Target, holo-[acyl-carrier-protein] synthase from Nitrobacteraceae: MMVLGHGVDLVDVESIRRWIEDPRDPLVSRCFNAEEITEIGEGSDRVERLAGRFAAKEAVLKALGTGYGAGISFKDVVVRRNAGCPPEVVLRGGAASAAAAMGVIDWKLSISHAGGMSIASAIALGVPPQSAHPAEGPR

Starting binder, a 117-residue nanobody: QVQLVESGGGLVQPGGSLRLSCAASRSLSSFLYMGWYRQAPGKERESVASHIGEDDIEYADSVKGRFTISRDNAKNTVYLQMNSLKPEDTAVYYCTTIDSATLERSWGQGTQVTVSS

Here is the predicted structure of the unmutated complex.
Amino acid sequence: MMVLGHGVDLVDVESIRRWIEDPRDPLVSRCFNAEEITEIGEGSDRVERLAGRFAAKEAVLKALGTGYGAGISFKDVVVRRNAGCPPEVVLRGGAASAAAAMGVIDWKLSISHAGGMSIASAIALGVPPQSAHPAEGPR
Amino acid sequence: QVQLVESGGGLVQPGGSLRLSCAASRSLSSFLYMGWYRQAPGKERESVASHIGEDDIEYADSVKGRFTISRDNAKNTVYLQMNSLKPEDTAVYYCTTIDSATLERSWGQGTQVTVSS
């Protein structure tokens, strides 16, 4: 198992605050699925949690090397966080297809907040198709 | 700072068509979001049509089937084709972008579309 990609993204929490303070702007609902919004919930740190999740989505897309094109939606990258657990990545749609094409089978994701910023690091792990020659894998 | 230059607005009869253009001063690939909003007199600004990235396109229900957003990456231009126009489409139409790296939003100055019976 090898590192197939690494992405890092830094997000200004104030930029996210400006998005959510305009109730006529649908960007939160365009970038996050309803279940993600529900999981983030309400509270004084909601904006920071949104910023961290956005940074994570960006970091994953950078690790895939695809950007926003080729049928990849921001909602295709789902970030989940259970209390006391590291954040997890679940890919859907075009992002899942791109990851599969690279040979990605696992992700390591870390999110941190300080000084009005959120940062995320995403590492794609797996076996590249070219180096996945079948001489070695147990089934 | 990105500059957004809109054109194509005007006065049109109900049932008519207009095509709006928004030329950006940078490559369209540098934007997370590019799209069109409108604001009618006495109403709140609303999203009309947009791209997130290249292929994620959404339309407001009120324009679905009548309006088409498209892009020309070589010309750094986004278009809004508006067909079967109705008086309720009368509004100032704004081009807007969000930079993918800085998350800064930019707006054009707007172009008036008036659908008059």
């Amino acid at each position: 198992m090898m590192v197939l990609g690494h992405g890092v993204d830094l997000v200004d929490v104030e930029s996210i605050r400006r998005w959510i303070e305009d109730p006529r702007d649908p960007l939160v609902s365009r970038c996050f699925n309803a279940e993600e919004i529900t999981e983030i919930g309400e509270g004084s740190d909601r904006v920071e949690r949104l910023a961290g999740r956005f940074a994570a989505k960006e970091a994953v897309l950078k690790a895939l090397g695809t950007g926003y094109g080729a049928g990849i939606s921001f909602k295709d990258v789902v970030v989940r966080r259970n209390a006391g657990c590291p954040p997890e990545v679940v890919l859907r749609g075009g992002a899942a297809s791109a990851a599969a094409a690279m040979g990605v089978i696992d992700w390591k994701l870390s999110i941190s907040h300080a000084g009005g910023m959120s940062i995320a690091s995403a590492i794609a792990l797996g076996v590249p198709p070219q180096s996945a020659h079948p001489a070695e894998g147990p089934r | 700072q990105v500059q957004l230059v809109e054109s194509g607005g005007g006065l049109v009869q109900p049932g008519g068509s207009l095509r709006l253009s928004c030329a950006a001063s940078r490559s369209l690939s540098s934007f997370l979001y590019m799209g069109w909003y409108r604001q009618a007199p006495g109403k709140e600004r609303e999203s009309v049509a947009s791209h997130i990235g290249e292929d994620d396109i959404e339309y407001a229900d009120s324009v679905k089937g009548r309006f088409t957003i498209s892009r020309d990456n070589a010309k750094n231009t986004v278009y809004l084709q508006m067909n079967s126009l109705k008086p309720e489409d009368t509004a100032v139409y704004y081009c807007t972008t969000i930079d993918s790296a800085t998350l800064e939003r930019s707006w054009g100055q707007g172009t008036q579309v008036t659908v008059s019976s």

The site combined helical target residues, including Trp19, Leu27, Arg30, Phe54, Glu58 and Phe74, with loops spanning Asp22 to Asp25 and Gly67 to Ile72. Numbering ran sequentially along each chain and followed no antibody scheme. All structures and binding effects were model predictions, and experiments might show otherwise. Each candidate was built on the baseline, the best design up to that point.

The first candidate changed glycine 53 to proline in the binder's CDR2, where the glycine had grazed target Tyr68. Carrying this edit, the binder was predicted to attach less firmly, and the baseline stayed. Pro53 only brushed target Gly69, and although binder Glu54 reached target Ile72, binder Asp56 lost its salt bridge to target Arg30. Proline's rigid ring may have distorted the loop while offering little in return.

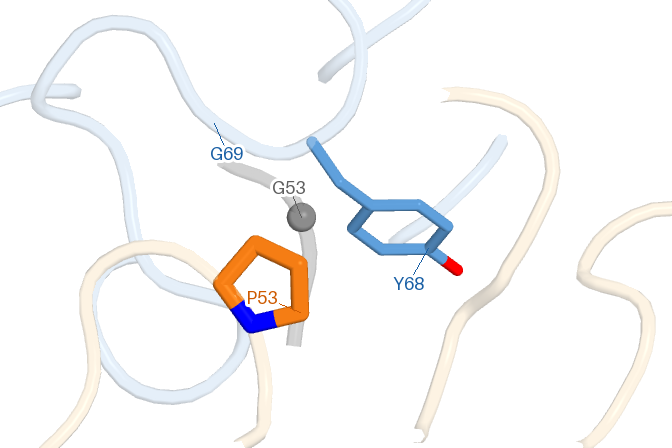
Glycine 53 to proline beside target Tyr68 and Gly69, with the old side chain gray, the new one orange and target residues blue. Here and below, any dashes link polar atoms that lie close in one sampled model; the text goes by what most predictions agree on, which may be fewer bonds.

Next came leucine 32 to serine in CDR1. The leucine had nestled against target Trp19, Phe54, Tyr68 and Phe74. Set against the baseline, this variant was a far weaker predicted binder and was dropped. It could not be placed reliably on the target. A small polar side chain probably left that aromatic cluster without a hydrophobic partner.

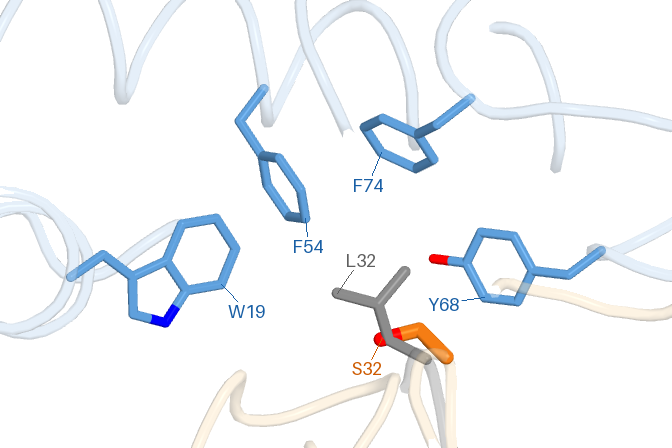
Leucine 32 to serine, laid onto the earlier design's pose, with target Trp19, Phe54, Tyr68 and Phe74.

The third candidate paired leucine 32 to valine, at the same cluster, with serine 50 to proline in CDR2, where the serine had hydrogen-bonded to target Arg30. The edits compromised predicted affinity and were not kept. The binding geometry was again uncertain. Valine may have been too short, and proline lacked the serine's hydroxyl, but their effects could not be separated.

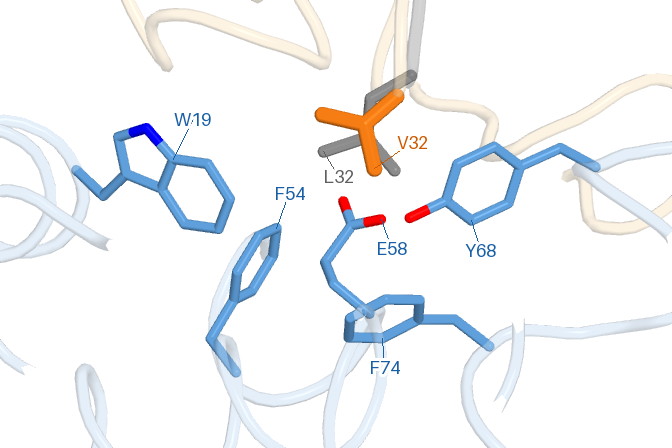
Leucine 32 to valine, with target Trp19, Phe54, Glu58, Tyr68 and Phe74.

Glutamate 54 to leucine altered a CDR2 residue whose backbone had hydrogen-bonded to that of target Tyr68. Here the prediction was for about the same binding, so the baseline held. Leu54 lay against target Gly69 and Ala70, and binder Leu103 gained contact with target Ile16. The added packing perhaps just offset the lost hydrogen bond.

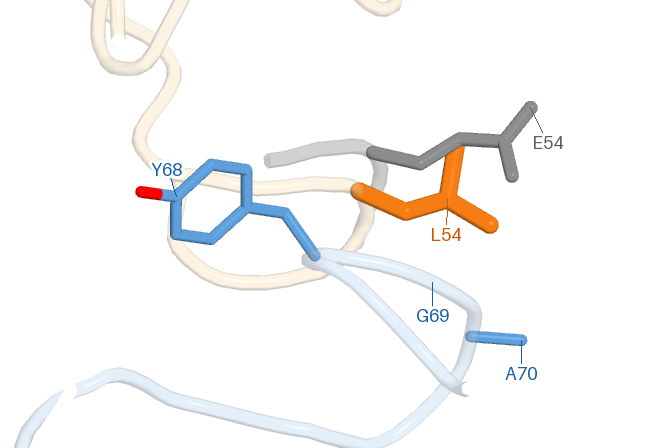
Glutamate 54 to leucine, with target Tyr68, Gly69 and Ala70.

Isoleucine 57 to threonine changed a CDR2 residue that had made no consistent contact with the target. With this edit, the binder was expected to attach about as firmly as before, and it was not adopted. Thr57 merely skimmed target Arg30, suggesting a position peripheral to the interface.

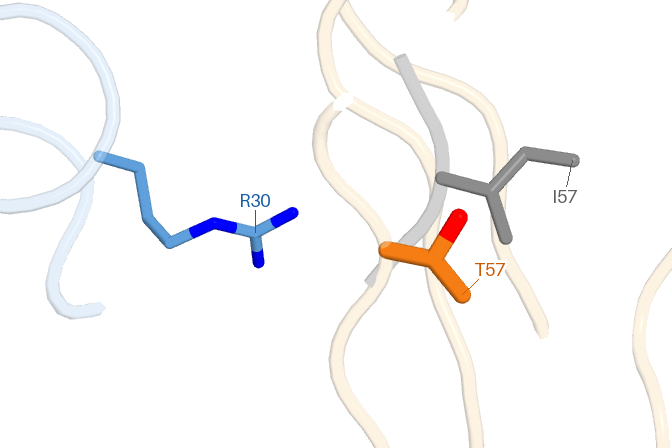
Isoleucine 57 to threonine, with target Arg30.

The sixth candidate combined glutamate 54 to leucine, at the backbone link to target Tyr68, with glutamate 58 to arginine, also in CDR2. Binder Glu58 had rested against target Arg30 in a salt bridge. The variant was computed to be a roughly equivalent binder, leaving the baseline in place. Leu54 met target Gly69, and Arg58 lay along target Pro26 and Arg30. Binder Tyr33 gained a hydrogen bond to target Asp25 and binder Tyr37 reached target Arg24, while CDR3 lost its contacts with target Asp25 and Leu27. The bridge to Arg30 seemed dispensable, possibly because the rearranged contacts compensated.

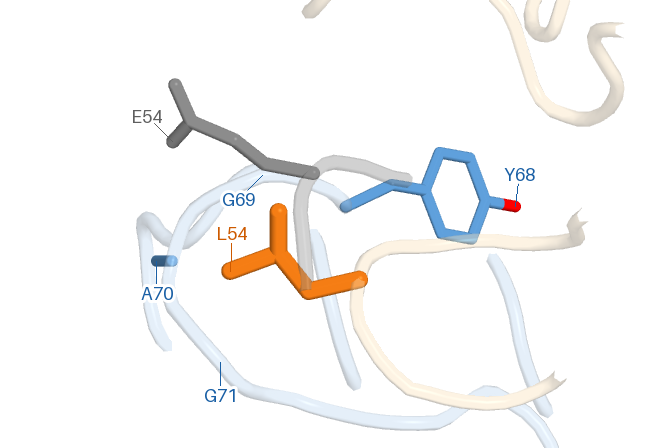
Glutamate 54 to leucine, with target Tyr68, Gly69, Ala70 and Gly71.

Glutamate 58 to arginine was then joined by glycine 53 to arginine. The old residues had, respectively, formed the salt bridge to target Arg30 and lightly touched target Tyr68. The pair boosted predicted affinity and became the baseline. Arg53 formed a salt bridge with the target's Glu58, hydrogen-bonded to target Tyr68 and leaned on both Tyr68 and Phe74. Binder Arg58 stayed against target Arg30 despite their like charges. Binder Tyr33 and Ser50 bonded to target Asp25, while binder Leu32 left Tyr68 and CDR3 again let go of Asp25 and Leu27. Arg53 was the likelier contributor, since a long cationic side chain suits an acid flanked by aromatic rings, but it was never tested alone.

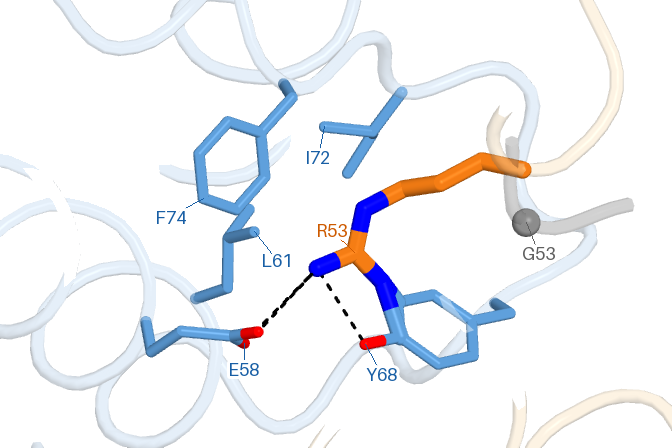
Glycine 53 to arginine, with target Glu58, Leu61, Tyr68, Ile72 and Phe74.

The eighth candidate changed glutamate 54 to tryptophan. In the new baseline, this glutamate had only grazed target Tyr68 and Gly69. The result was better predicted binding, and the edit was carried forward. Trp54 itself just brushed Gly69, but binder Arg53 gained a backbone hydrogen bond to that residue, and binder Leu32 and Ile52 settled against target Phe74. The benefit was probably indirect, with the bulky ring helping to seat CDR2.

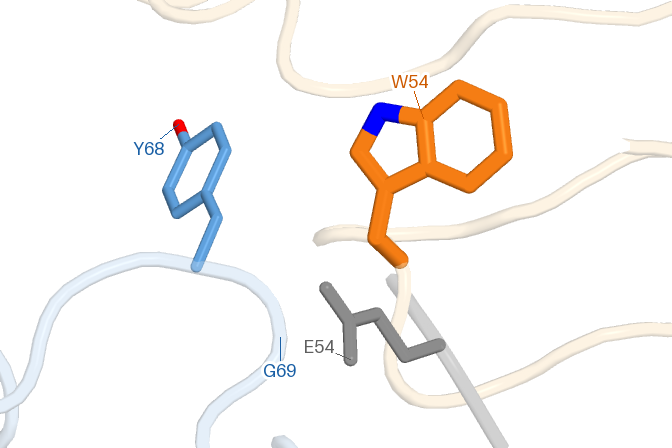
Glutamate 54 to tryptophan, with target Tyr68 and Gly69.

Tryptophan 54 to leucine came next, together with isoleucine 57 to threonine. The old residues had made only glancing contact with target Gly69 and Arg30, respectively. Carrying both edits, the binder was modelled to attach less firmly, and the baseline remained. Leu54 rested on target Tyr68 and Ile72, and Thr57 still skimmed Arg30. However, binder Arg53 and Asp55 lost their hydrogen bonds to the Gly69 backbone, and Arg53 left target Leu61. Since the threonine edit had been neutral earlier, losing the tryptophan was the more plausible cause.

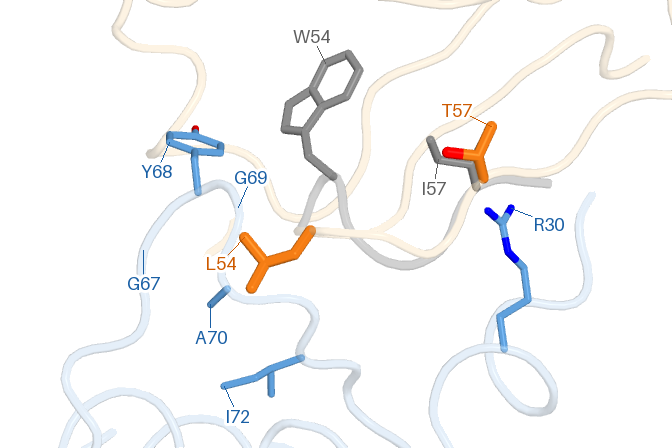
Tryptophan 54 to leucine and isoleucine 57 to threonine, with target Arg30, Gly67, Tyr68, Gly69, Ala70 and Ile72.

The tenth candidate changed leucine 32 to phenylalanine, where the leucine had sat against target Trp19, Phe54 and Phe74. Compared with the baseline, it was an equivalent predicted binder and was not retained. Phe32 kept those partners and added target Cys31. Binder Leu103 gained target Trp19, while binder Ile52 lost Phe74. The cluster apparently had room for a larger hydrophobic residue, without any net benefit.

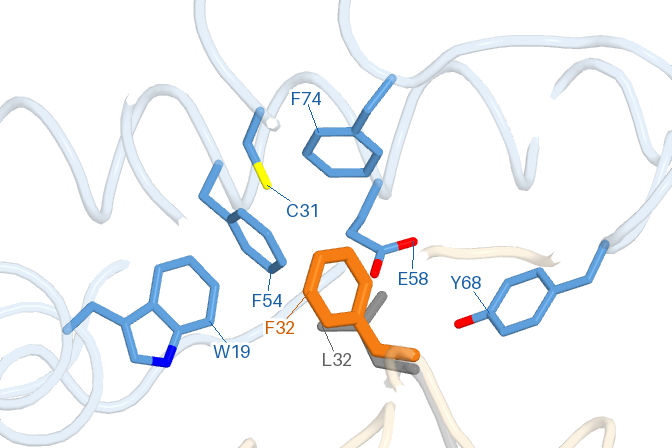
Leucine 32 to phenylalanine, with target Trp19, Cys31, Phe54, Glu58, Tyr68 and Phe74.

Leucine 32 to methionine, at the same cluster, was tried with tyrosine 33 to leucine in CDR1. The tyrosine had hydrogen-bonded to target Asp25 and lain against it and Leu27. These edits reduced predicted affinity and were set aside. Met32 preserved the leucine's contacts, but Leu33 hardly reached target Leu27 and Arg30. Binder Tyr37 bonded to Asp25 as binder Ser50 let go, and the CDR2 hydrogen bonds to target Gly69 disappeared. Losing the tyrosine's reach and hydroxyl seemed the likelier cost, though it was not isolated.

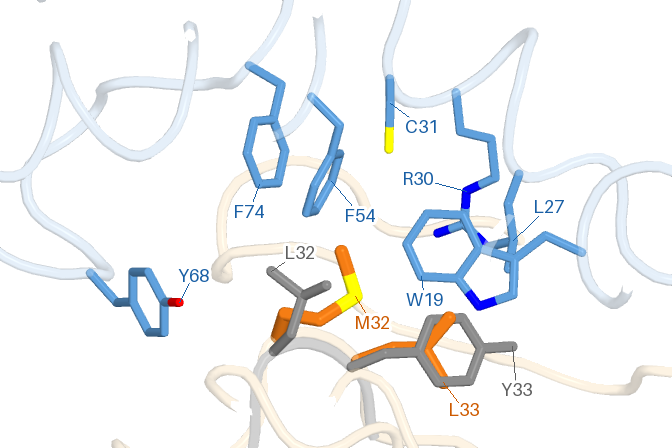
Leucine 32 to methionine and tyrosine 33 to leucine, with target Trp19, Leu27, Arg30, Cys31, Phe54, Tyr68 and Phe74.

The twelfth candidate coupled tyrosine 33 to leucine, at the bond to target Asp25, with phenylalanine 31 to leucine, a CDR1 position that had brushed target Tyr68. The prediction was for worse binding, so the baseline stood. The Leu31 backbone hydrogen-bonded to Tyr68, but Leu33 only grazed target Asp25, Leu27 and Arg30. Binder Ser50 lost its bond to Asp25, binder Arg53 lost target Leu61 and Gly69, and binder Arg58 came near the positive charges of target Arg30 and Lys75. The shared edit again suggested that Tyr33 helped position the binder.

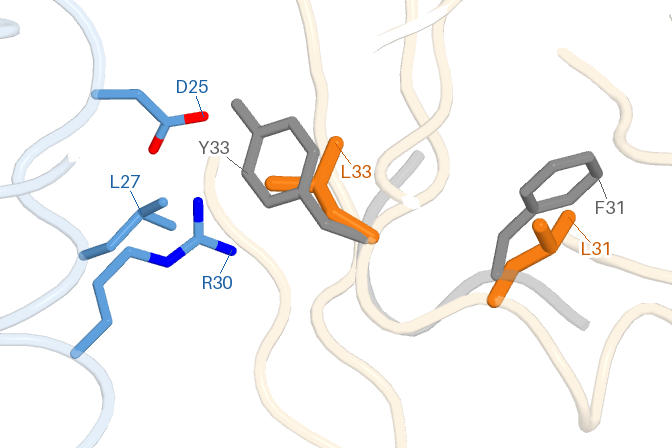
Tyrosine 33 to leucine and phenylalanine 31 to leucine, with target Asp25, Leu27 and Arg30.

Leucine 32 to phenylalanine was next combined with histidine 51 to glycine in CDR2. The leucine had contacted target Trp19, Phe54 and Phe74, and the histidine had just touched target Arg30. With both edits, the binder was predicted to attach more firmly, and this became the baseline. Phe32 nestled against target Cys31, Phe54 and Phe74, while Gly51 remained marginal to Arg30. In CDR3, Leu103 covered target Trp19 and Ser100 hydrogen-bonded to target Tyr68, although binder Ser50 lost Asp25. Because Phe32 alone had been neutral, the glycine appeared to matter, by itself or with Phe32. Its own contacts did not explain why, though it may have let the loop relax.

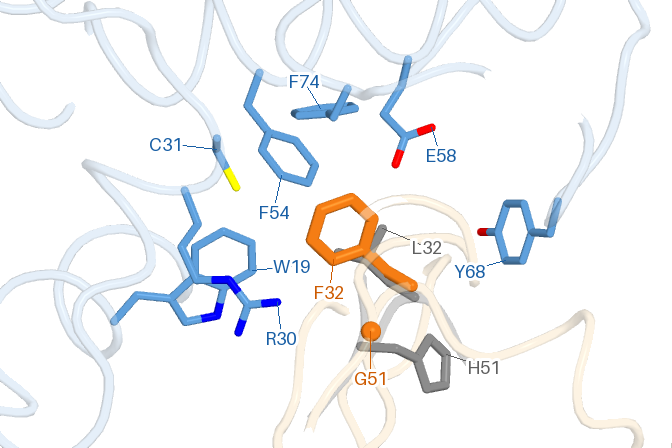
Leucine 32 to phenylalanine and histidine 51 to glycine, with target Trp19, Arg30, Cys31, Phe54, Glu58, Tyr68 and Phe74.

The fourteenth candidate changed aspartate 55 to tyrosine and aspartate 56 to tryptophan in CDR2. Asp55 had hydrogen-bonded to the target backbone from Gly69 through Ile72, and the Asp56 backbone had bonded to target Arg30. Against the baseline, the variant was a much weaker predicted binder and was discarded. No dependable binding geometry emerged. A compact carboxylate suits a run of backbone amides, and the bulky rings probably disrupted that fit, though neither edit was tested separately.

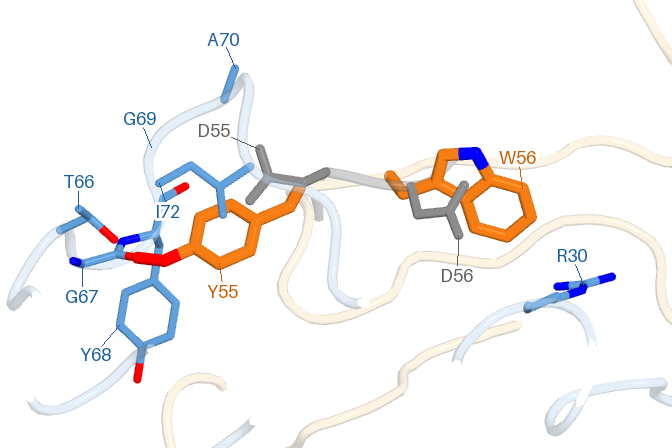
Aspartate 55 to tyrosine and aspartate 56 to tryptophan, with target Arg30, Thr66, Gly67, Tyr68, Gly69, Ala70 and Ile72.

Tyrosine 33 to isoleucine was paired with aspartate 56 to asparagine. The tyrosine had engaged target Asp25 and Leu27, and the aspartate's backbone had held target Arg30. The edits compromised predicted affinity and were not kept. Ile33 lay against target Trp19 and Leu27 with no bond to Asp25, while Asn56 kept the backbone link and added a hydrogen bond to target Ser73. Binder Asp55 lost its bond to target Ala70, and CDR3 lost its Ser100 and Leu103 contacts with target Tyr68 and Trp19. The missing tyrosine was again a plausible cause, but the lost negative charge could also have contributed.

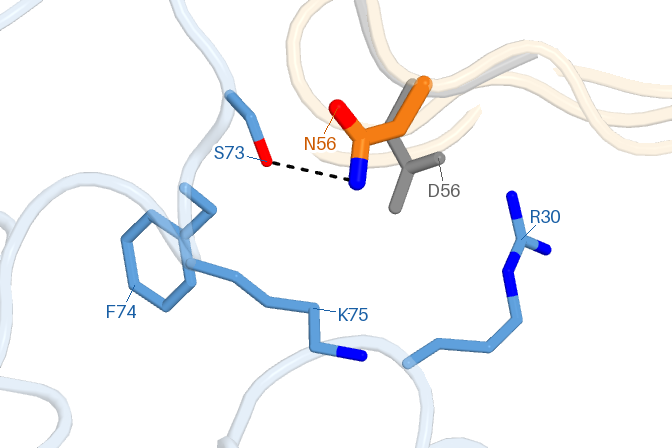
Aspartate 56 to asparagine, with target Arg30, Ser73, Phe74 and Lys75.

The best design overall was the thirteenth candidate, carrying Phe32, Gly51, Arg53, Trp54 and Arg58. It was predicted to bind far better than the starting nanobody, with a confidently modelled interface.

Final sequence: QVQLVESGGGLVQPGGSLRLSCAASRSLSSFFYMGWYRQAPGKERESVASGIRWDDIRYADSVKGRFTISRDNAKNTVYLQMNSLKPEDTAVYYCTTIDSATLERSWGQGTQVTVSS

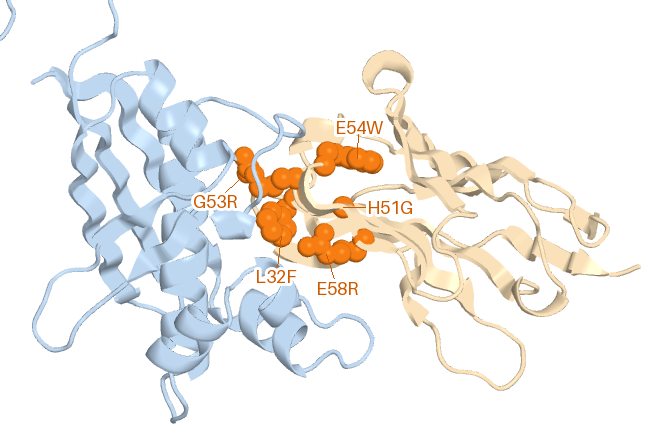
The whole final complex, with the target pale blue, the binder pale orange and side chains that differ from the start as orange spheres.

Taken together, the predictions favored a large hydrophobic residue, leucine or phenylalanine, at binder position 32 against target Phe54 and Phe74, with binder Leu103 covering nearby Trp19. In CDR2 they favored arginine at 53 reaching the target's Glu58 and Tyr68, tryptophan at 54 beside the Tyr68 loop, and aspartate at 55 holding the target backbone from Gly69 to Ile72. Glycine at 51 was favored alongside Phe32, and position 58 tolerated arginine even beside target Arg30. Tyrosine at 33, bonded to target Asp25, appeared worth keeping, although it was only ever replaced along with a second edit. The predictions argued against serine at 32 and proline at 53 and, on the less certain evidence of paired edits, against valine at 32 with proline at 50, aliphatic residues at 33, and bulky aromatics at 55 and 56.